Side-chain changes in a nanobody designed against a DUF1033 protein

The target was a DUF1033 domain-containing protein from Bacillales, possibly a single domain of it: MFEIIYMKADYEPWWQFEGWEQHIIEKHSFENEAEAQSYLEGKLAELRDKFPKEKRKHDKYWAFWSEKEQCFCESCDDDLQIYHGLIWSFR

The starting binder was a 117-residue nanobody: QLQLVESGGGLVQAGGSLRLSCTASGSFNIIGWFRQGPGKEREFVAVIRRSDGRYRYVDSVKGRFTISRDNAKNTLYLQMNSLKSEDTAVYYCAADSSRFQDSLDYWGKGTRVTVSS

Folding the sequences together gives this model.
């Protein structure tokens, strides 16, 4: 089972802090790896078109962001960067 | 610009405990511990967020290690209990550079932990 996960959080997807699943926006499951890869490539193209910043980690995580998209953290008294994350997962 | 200084490493018998400290010279969003054992790649150990205190541990240390902070001293701790020979490593403190962090940019020089059987 191959899964492509799209999430949005104030941290990169590779951290997977407690409760990270609450930030999932889309999750798509595929039995066929070629179908999962095709979906992933399409989603990557979409995000690359929308966001100027990108980083990949551990061959299964991507983070996309724009410095214009931030949120205020009251407990930090500071702004946090918003990240759009993609995760490639095989179960 | 952000400097991280680890301390608290040493030689300890298996089953024993050590507490590592990491003092930071500035602000961060994410800070944590990594380790590199003899002949191994550096691996993640534990991490904590400044904003809400949420954490994550690598599975092999869950239940034995506890990450915590003293905000007044800008210091990160790693309490290591029930130590095993497999925990022998140089332990590094690492943190993000700013709230626009996309990876950990600052690393300490490390503190050595040796667990003898």
């Amino acid at each position: 089972m191959f899964e492509i996960i799209y999430m949005k959080a104030d941290y990169e997807p590779w951290w997977q802090f407690e409760g990270w699943e609450q930030h999932i926006i889309e999750k798509h499951s595929f039995e066929n790896e070629a179908e999962a890869q095709s979906y992933l490539e399409g989603k990557l193209a979409e995000l690359r078109d929308k966001f100027p910043k990108e980083k990949r980690k551990h061959d299964k995580y991507w983070a996309f962001w724009s410095e214009k998209e931030q949120c205020f953290c009251e407990s930090c008294d500071d702004d946090l960067q918003i990240y759009h994350g993609l995760i490639w997962s095989f179960r | 610009q952000l400097q991280l200084v680890e301390s608290g490493g040493g030689l300890v018998q298996a089953g024993g405990s050590l507490r590592l400290s990491c003092t930071a010279s500035g602000s961060f969003n994410i800070i944590g511990w990594f380790r590199q054992g003899p002949g191994k790649e550096r691996e993640f150990v534990a991490v904590i967020r400044r904003s809400d205190g949420r954490y994550r541990y690598v599975d092999s240390v869950k239940g034995r290690f506890t990450i915590s902070r003293d905000n007044a001293k800008n210091t990160l701790y790693l309490q290591m209990n029930s130590l095993k020979s497999e925990d022998t490593a140089v332990y590094y403190c690492a943190a993000d550079s700013s709230r626009f962090q996309d990876s950990l940019d600052y690393w300490g020089k490390g503190t050595r932990v040796t667990v003898s059987s």

Numbering runs sequentially along each chain rather than by an antibody scheme, and residues belong to the binder unless assigned to the target. However plausible, all structures and binding effects here were computed, not measured.

The site combined aromatic and acidic surfaces. Target W15, in a helix, and target F17, in a loop, lay against binder I30 and V47. R49 and R99 formed salt bridges with target D10 and D78, respectively, while R54, Y55 and R56 hydrogen-bonded to the target backbone. Each design was made from the best so far, called the parent.

The R50Y/R56F variant's predicted engagement with the target faded. R56 had hydrogen-bonded to the backbone of target W15, which a phenylalanine side chain cannot do, and R50 had grazed target C76 and D78. The lost bond may have mattered, but no reliable structure emerged to confirm it.

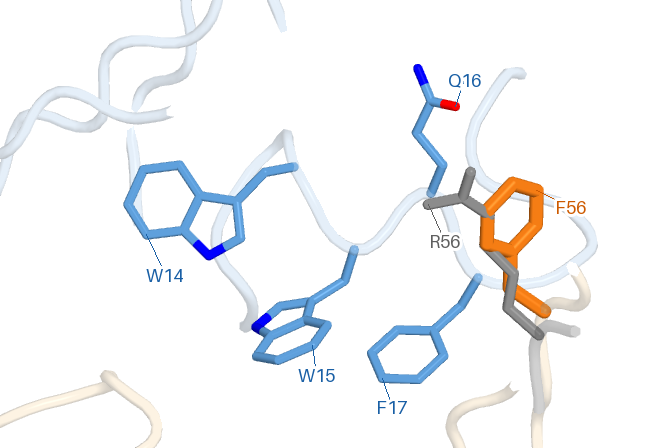
R56F beside target W15 and Q16, with the old side chain gray, the new one orange and target residues blue. In every panel, a dashed line is a polar contact in that particular model; the text goes by what most predictions agree on, which may be fewer bonds.

Next came R49F/F100Y, which tended to worsen modelled binding. R49 had paired with target D10 while resting on target Y11 and F17, and F100 had touched target Q81. The new pose was uncertain, but losing the positive charge beside an aspartate was a plausible cost.

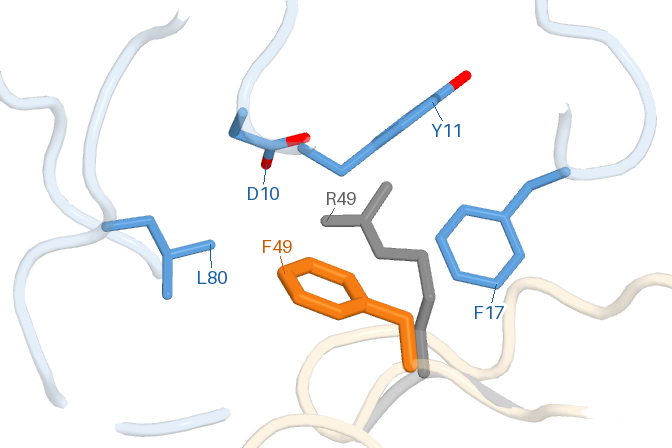
R49F with target D10, Y11 and F17.

In simulations, F100D/S103D was predicted to bind about as favorably as the parent, which was kept. S103 had held no lasting contact, and F100 had leaned on target Q81. Neither aspartate could be placed with confidence, though the tie suggested that the ring at 100 was not essential.

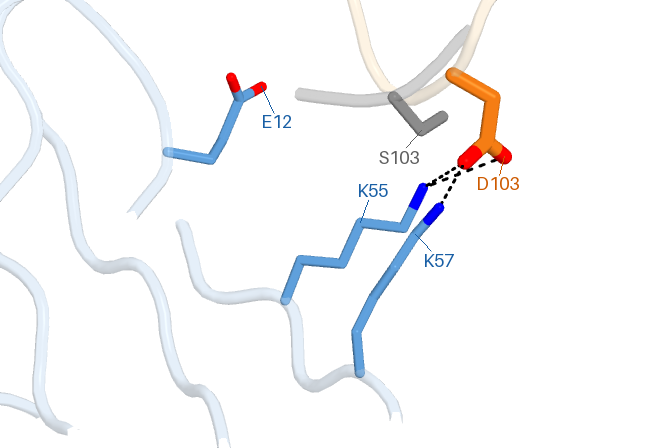
S103D near target E12, K55 and K57.

The R56H/S103Y variant's engagement was predicted to remain steady, and the parent stayed. H56 hydrogen-bonded to the backbone of target Q16 instead of W15, while Y103 reached target K55 and K57. Histidine may have partly filled arginine's role as a donor, or the tyrosine may have offset a loss.

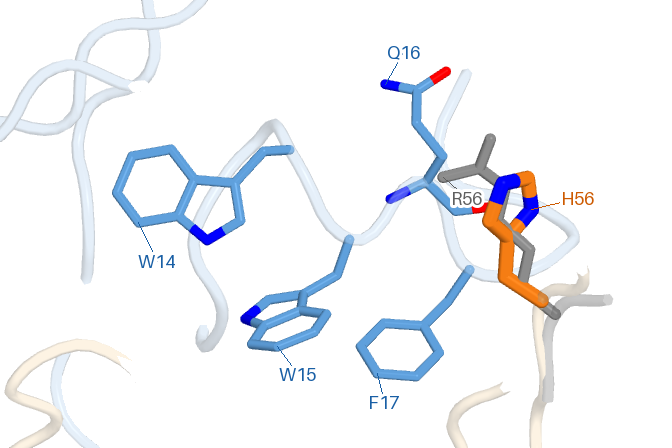
R56H beside target W15 and Q16.

The pair R54S/S98V tended to improve computed binding and became the parent. R54 had bonded to the backbone of target E18, whereas serine only brushed target F17 and E18. V98 lightly touched target D78 to L80, where serine had no stable partner. These contacts hardly explained the gain, which may have arisen elsewhere: N29 now bonded to the backbone of target D10 and met target L80, and R50 settled against target C76, although D102 left target K55.

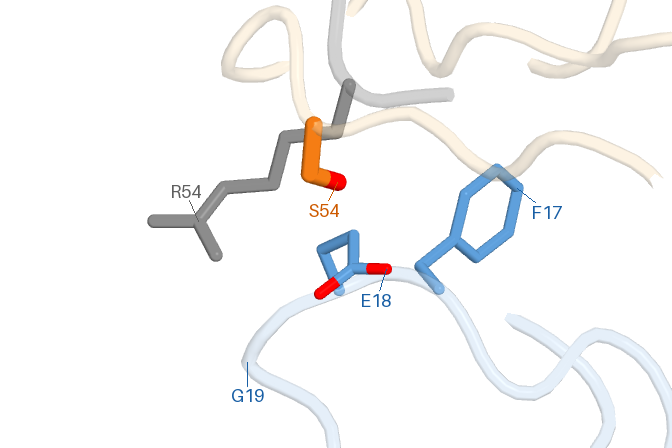
R54S next to target F17 and E18.

In the modelled complex, Q101G/S103N bound about as well as the parent and was not adopted. Q101 had rested on target Q81 and Y83 and hydrogen-bonded to the latter. Glycine kept a bond to target Y83 through its backbone, and N103 bonded to target K57 as serine had. Those preserved hydrogen bonds could account for the tie.

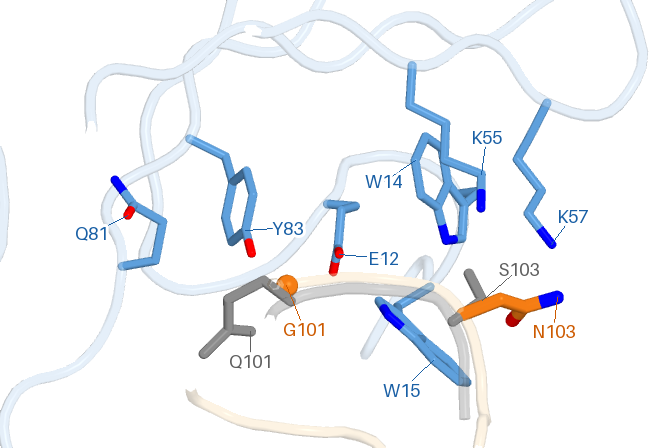
Q101G and S103N with target K57, Q81 and Y83.

The R50L/R56Y/Q101G variant's expected engagement faded sharply, and no dependable pose was found. The mutations replaced the side chains that had met target C76, W15 and Q16, and Q81 and Y83. Because Q101G had been tolerated alongside S103N, suspicion fell on the loss of the arginines.

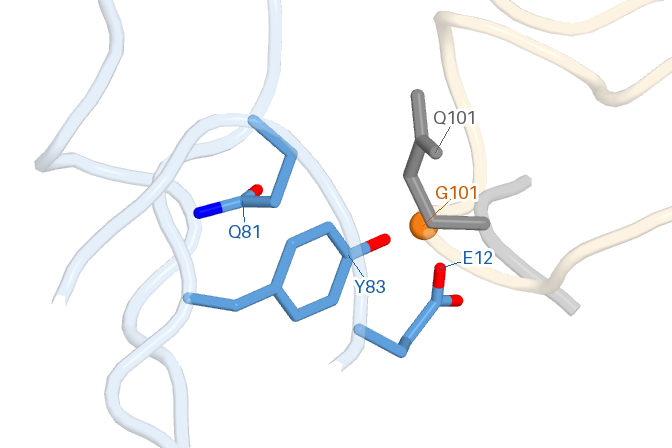
Q101G near target Q81 and Y83.

Next was R50F/R56E, which greatly worsened predicted binding. R50 had lain against target C76, and R56 had bonded to the backbone of target W15. Glutamate cannot donate that bond, and the pair made the binder more negative against an acidic site. Without a trustworthy structure, both explanations remained inferences.

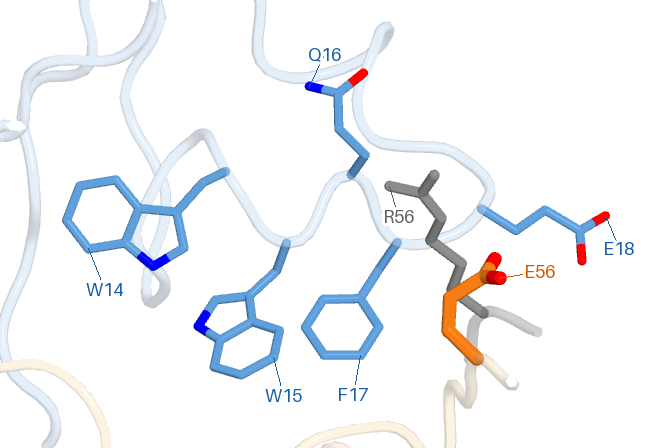
R56E with target W15, Q16 and E18.

In simulations, N29K/I48M/S51R was predicted to bind more favorably than the parent and replaced it. R51 turned serine's hydrogen bond with target D10 into a salt bridge and lay along target C73 and L80. K29 exchanged a bond to the backbone of target D10 for a salt bridge with target E12. M48, like isoleucine, scarcely reached target F17. Better charge pairing probably helped, though no mutation was tested alone.

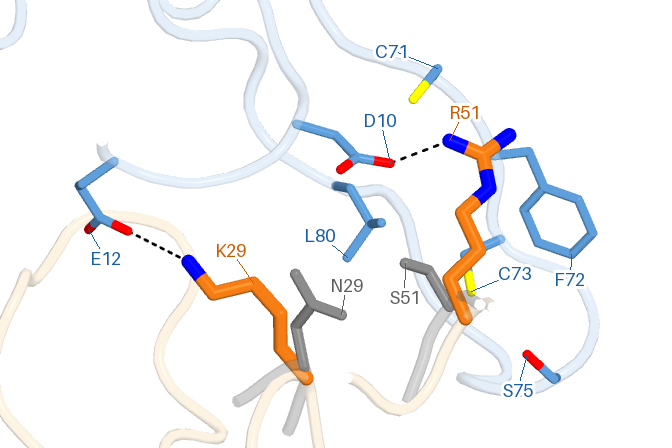
S51R and N29K among target D10, E12, C73 and L80.

The S54R/L104V variant's modelled engagement weakened. The shorter valine lost leucine's contact with target W15, while R54 pressed on target Y11 and F17, where serine had only skimmed the surface. The binder shifted, gaining a salt bridge from K62 to target E18 but parting K29 from target L80 and R49 from target Y11. The new contacts apparently did not repay the losses.

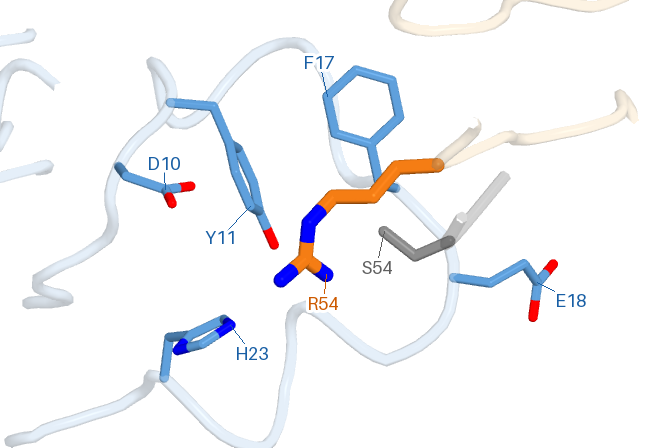
S54R with target Y11, F17 and E18.

The pair I30N/V47Y tended to worsen predicted binding. I30 had covered target W15 and F17, but the polar asparagine only grazed the latter. Y47 still touched both rings, while L104 lost target W15. Poorer hydrophobic cover of this aromatic patch was a likely cause, with the bulk of tyrosine perhaps contributing.

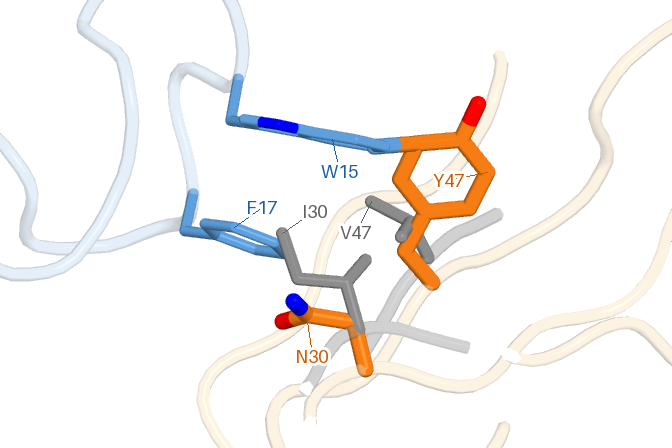
V47Y and I30N beside target W15 and F17.

In the modelled complex, K29N/D105L bound far more favorably than the parent and was carried forward. D105 had lacked a steady partner, whereas L105 lay against target W15. The restored N29 gave up the salt bridge with target E12 and bonded again to the backbone of target D10. As the pose shifted, F34 reached target W15 while L104 left it, I30 met target Y11, and R50 paired with target D78. Trading a carboxylate for a hydrophobic group beside tryptophan plausibly helped, but its share could not be separated from that of K29N.

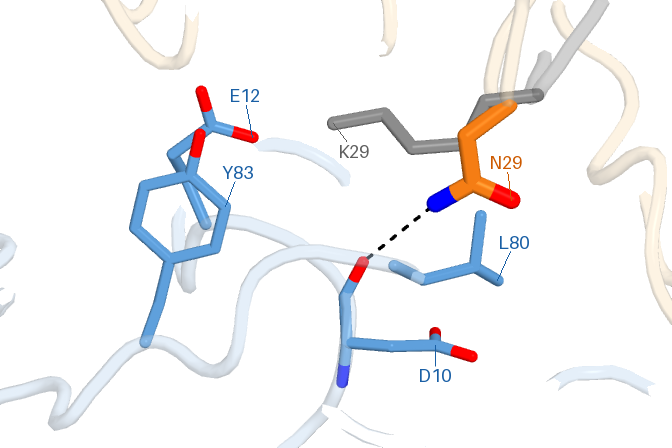
K29N with target D10, E12 and L80.

The S27N/N29L/S103F variant's predicted engagement fell steeply. In this parent, S103 hydrogen-bonded to target E12 and, through backbone, to target K55, whereas F103 merely rested on that lysine. L29 touched target C76 and L80 but lost the bond to target D10, and N27 lost a faint contact with target D78. The binder moved, breaking the R50 salt bridge. The lost polar contacts may have helped hold the pose.

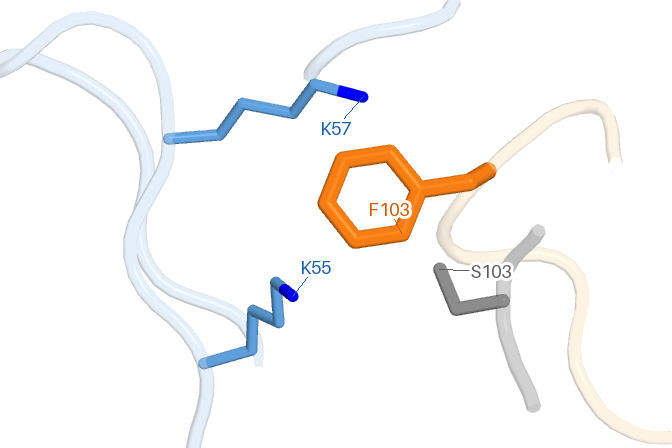
S103F near target K55 and K57, with the old binder laid onto the new pose.

Then came M48V/R50M/R99Y, which made computed binding much worse. R50 and R99 had both formed salt bridges with target D78, while M48 had hardly touched target F17. The variant could not be placed reliably, but leaving that aspartate without its positive partners seemed the likeliest cost.

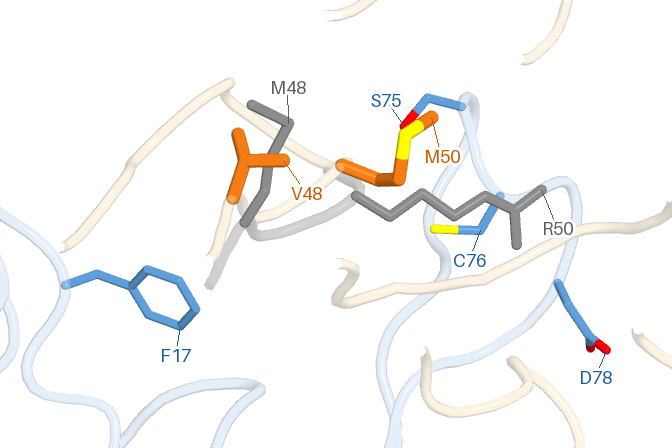
R50M and M48V with target F17, C76 and D78.

In simulations, Y55I/S103N was predicted to bind far less favorably than the parent. I55 lost tyrosine's main-chain hydrogen bond with target E18, and N103 stayed against target W65 but no longer bonded to target E12 or K55. R50 also lost its salt bridge. S103N had been tolerated when this position faced target K57, so either its new surroundings were more demanding or Y55I carried much of the cost.

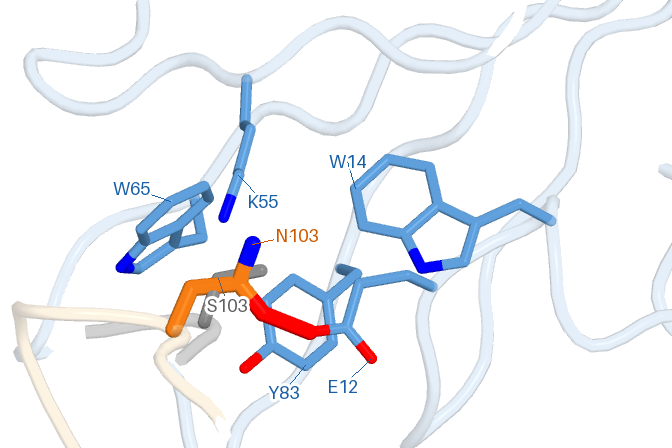
S103N among target E12, K55 and W65.

The R51S/R56Y variant's expected engagement dropped markedly. S51 offered target D10 a hydrogen bond in place of a salt bridge, and Y56 only brushed target W15, losing arginine's bond to that backbone and its contact with target Q16. F34 also left the tryptophan, and D96 came near the like-charged target E12. Both mutations may have loosened the interface.

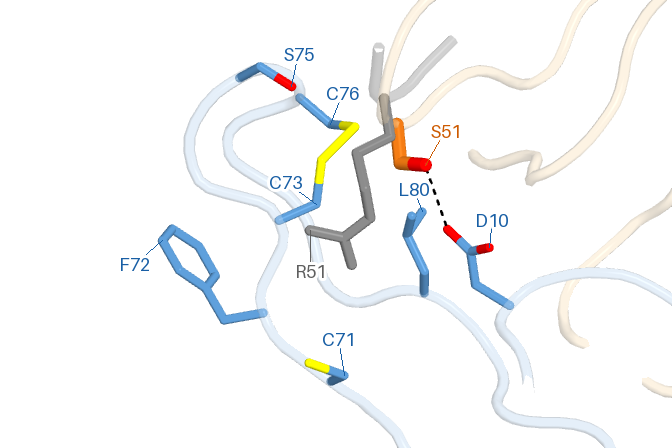
R51S with target D10, C73 and S75.

The best design overall was the K29N/D105L variant, predicted to bind far better than the start. With position 29 back at asparagine, it differed from the start by I48M/S51R/R54S/S98V/D105L: QLQLVESGGGLVQAGGSLRLSCTASGSFNIIGWFRQGPGKEREFVAVMRRRDGSYRYVDSVKGRFTISRDNAKNTLYLQMNSLKSEDTAVYYCAADSVRFQDSLLYWGKGTRVTVSS

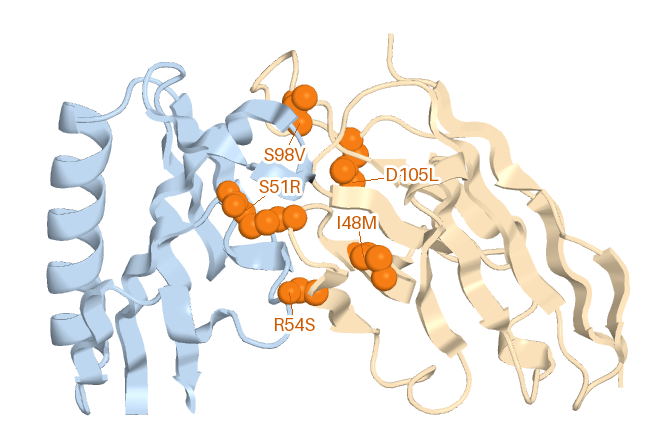
The whole final complex, with the target pale blue, the binder pale orange and the side chains that differ from the start as orange spheres.

The predictions favored a binder that covered target W15 and F17 with hydrophobic side chains, here I30, F34, V47 and L105, and met the acidic surface with arginines: R49 and R51 at target D10, and R50 and R99 at target D78. They also favored hydrogen bonds to the target backbone from N29, Y55 and R56, a small serine at 54 and, in the final pose, a serine at 103 bonding to target E12.

Since mutations always came in groups, preferences at single positions remained inferences. The predictions disfavored designs that stripped charge from 49, 50 or 51, made 30 polar while enlarging 47, or disturbed the main-chain pairing at 55. Phenylalanine, tyrosine and glutamate at 56 appeared only in losing designs, whereas histidine, which kept a hydrogen bond to the target backbone, was tolerated.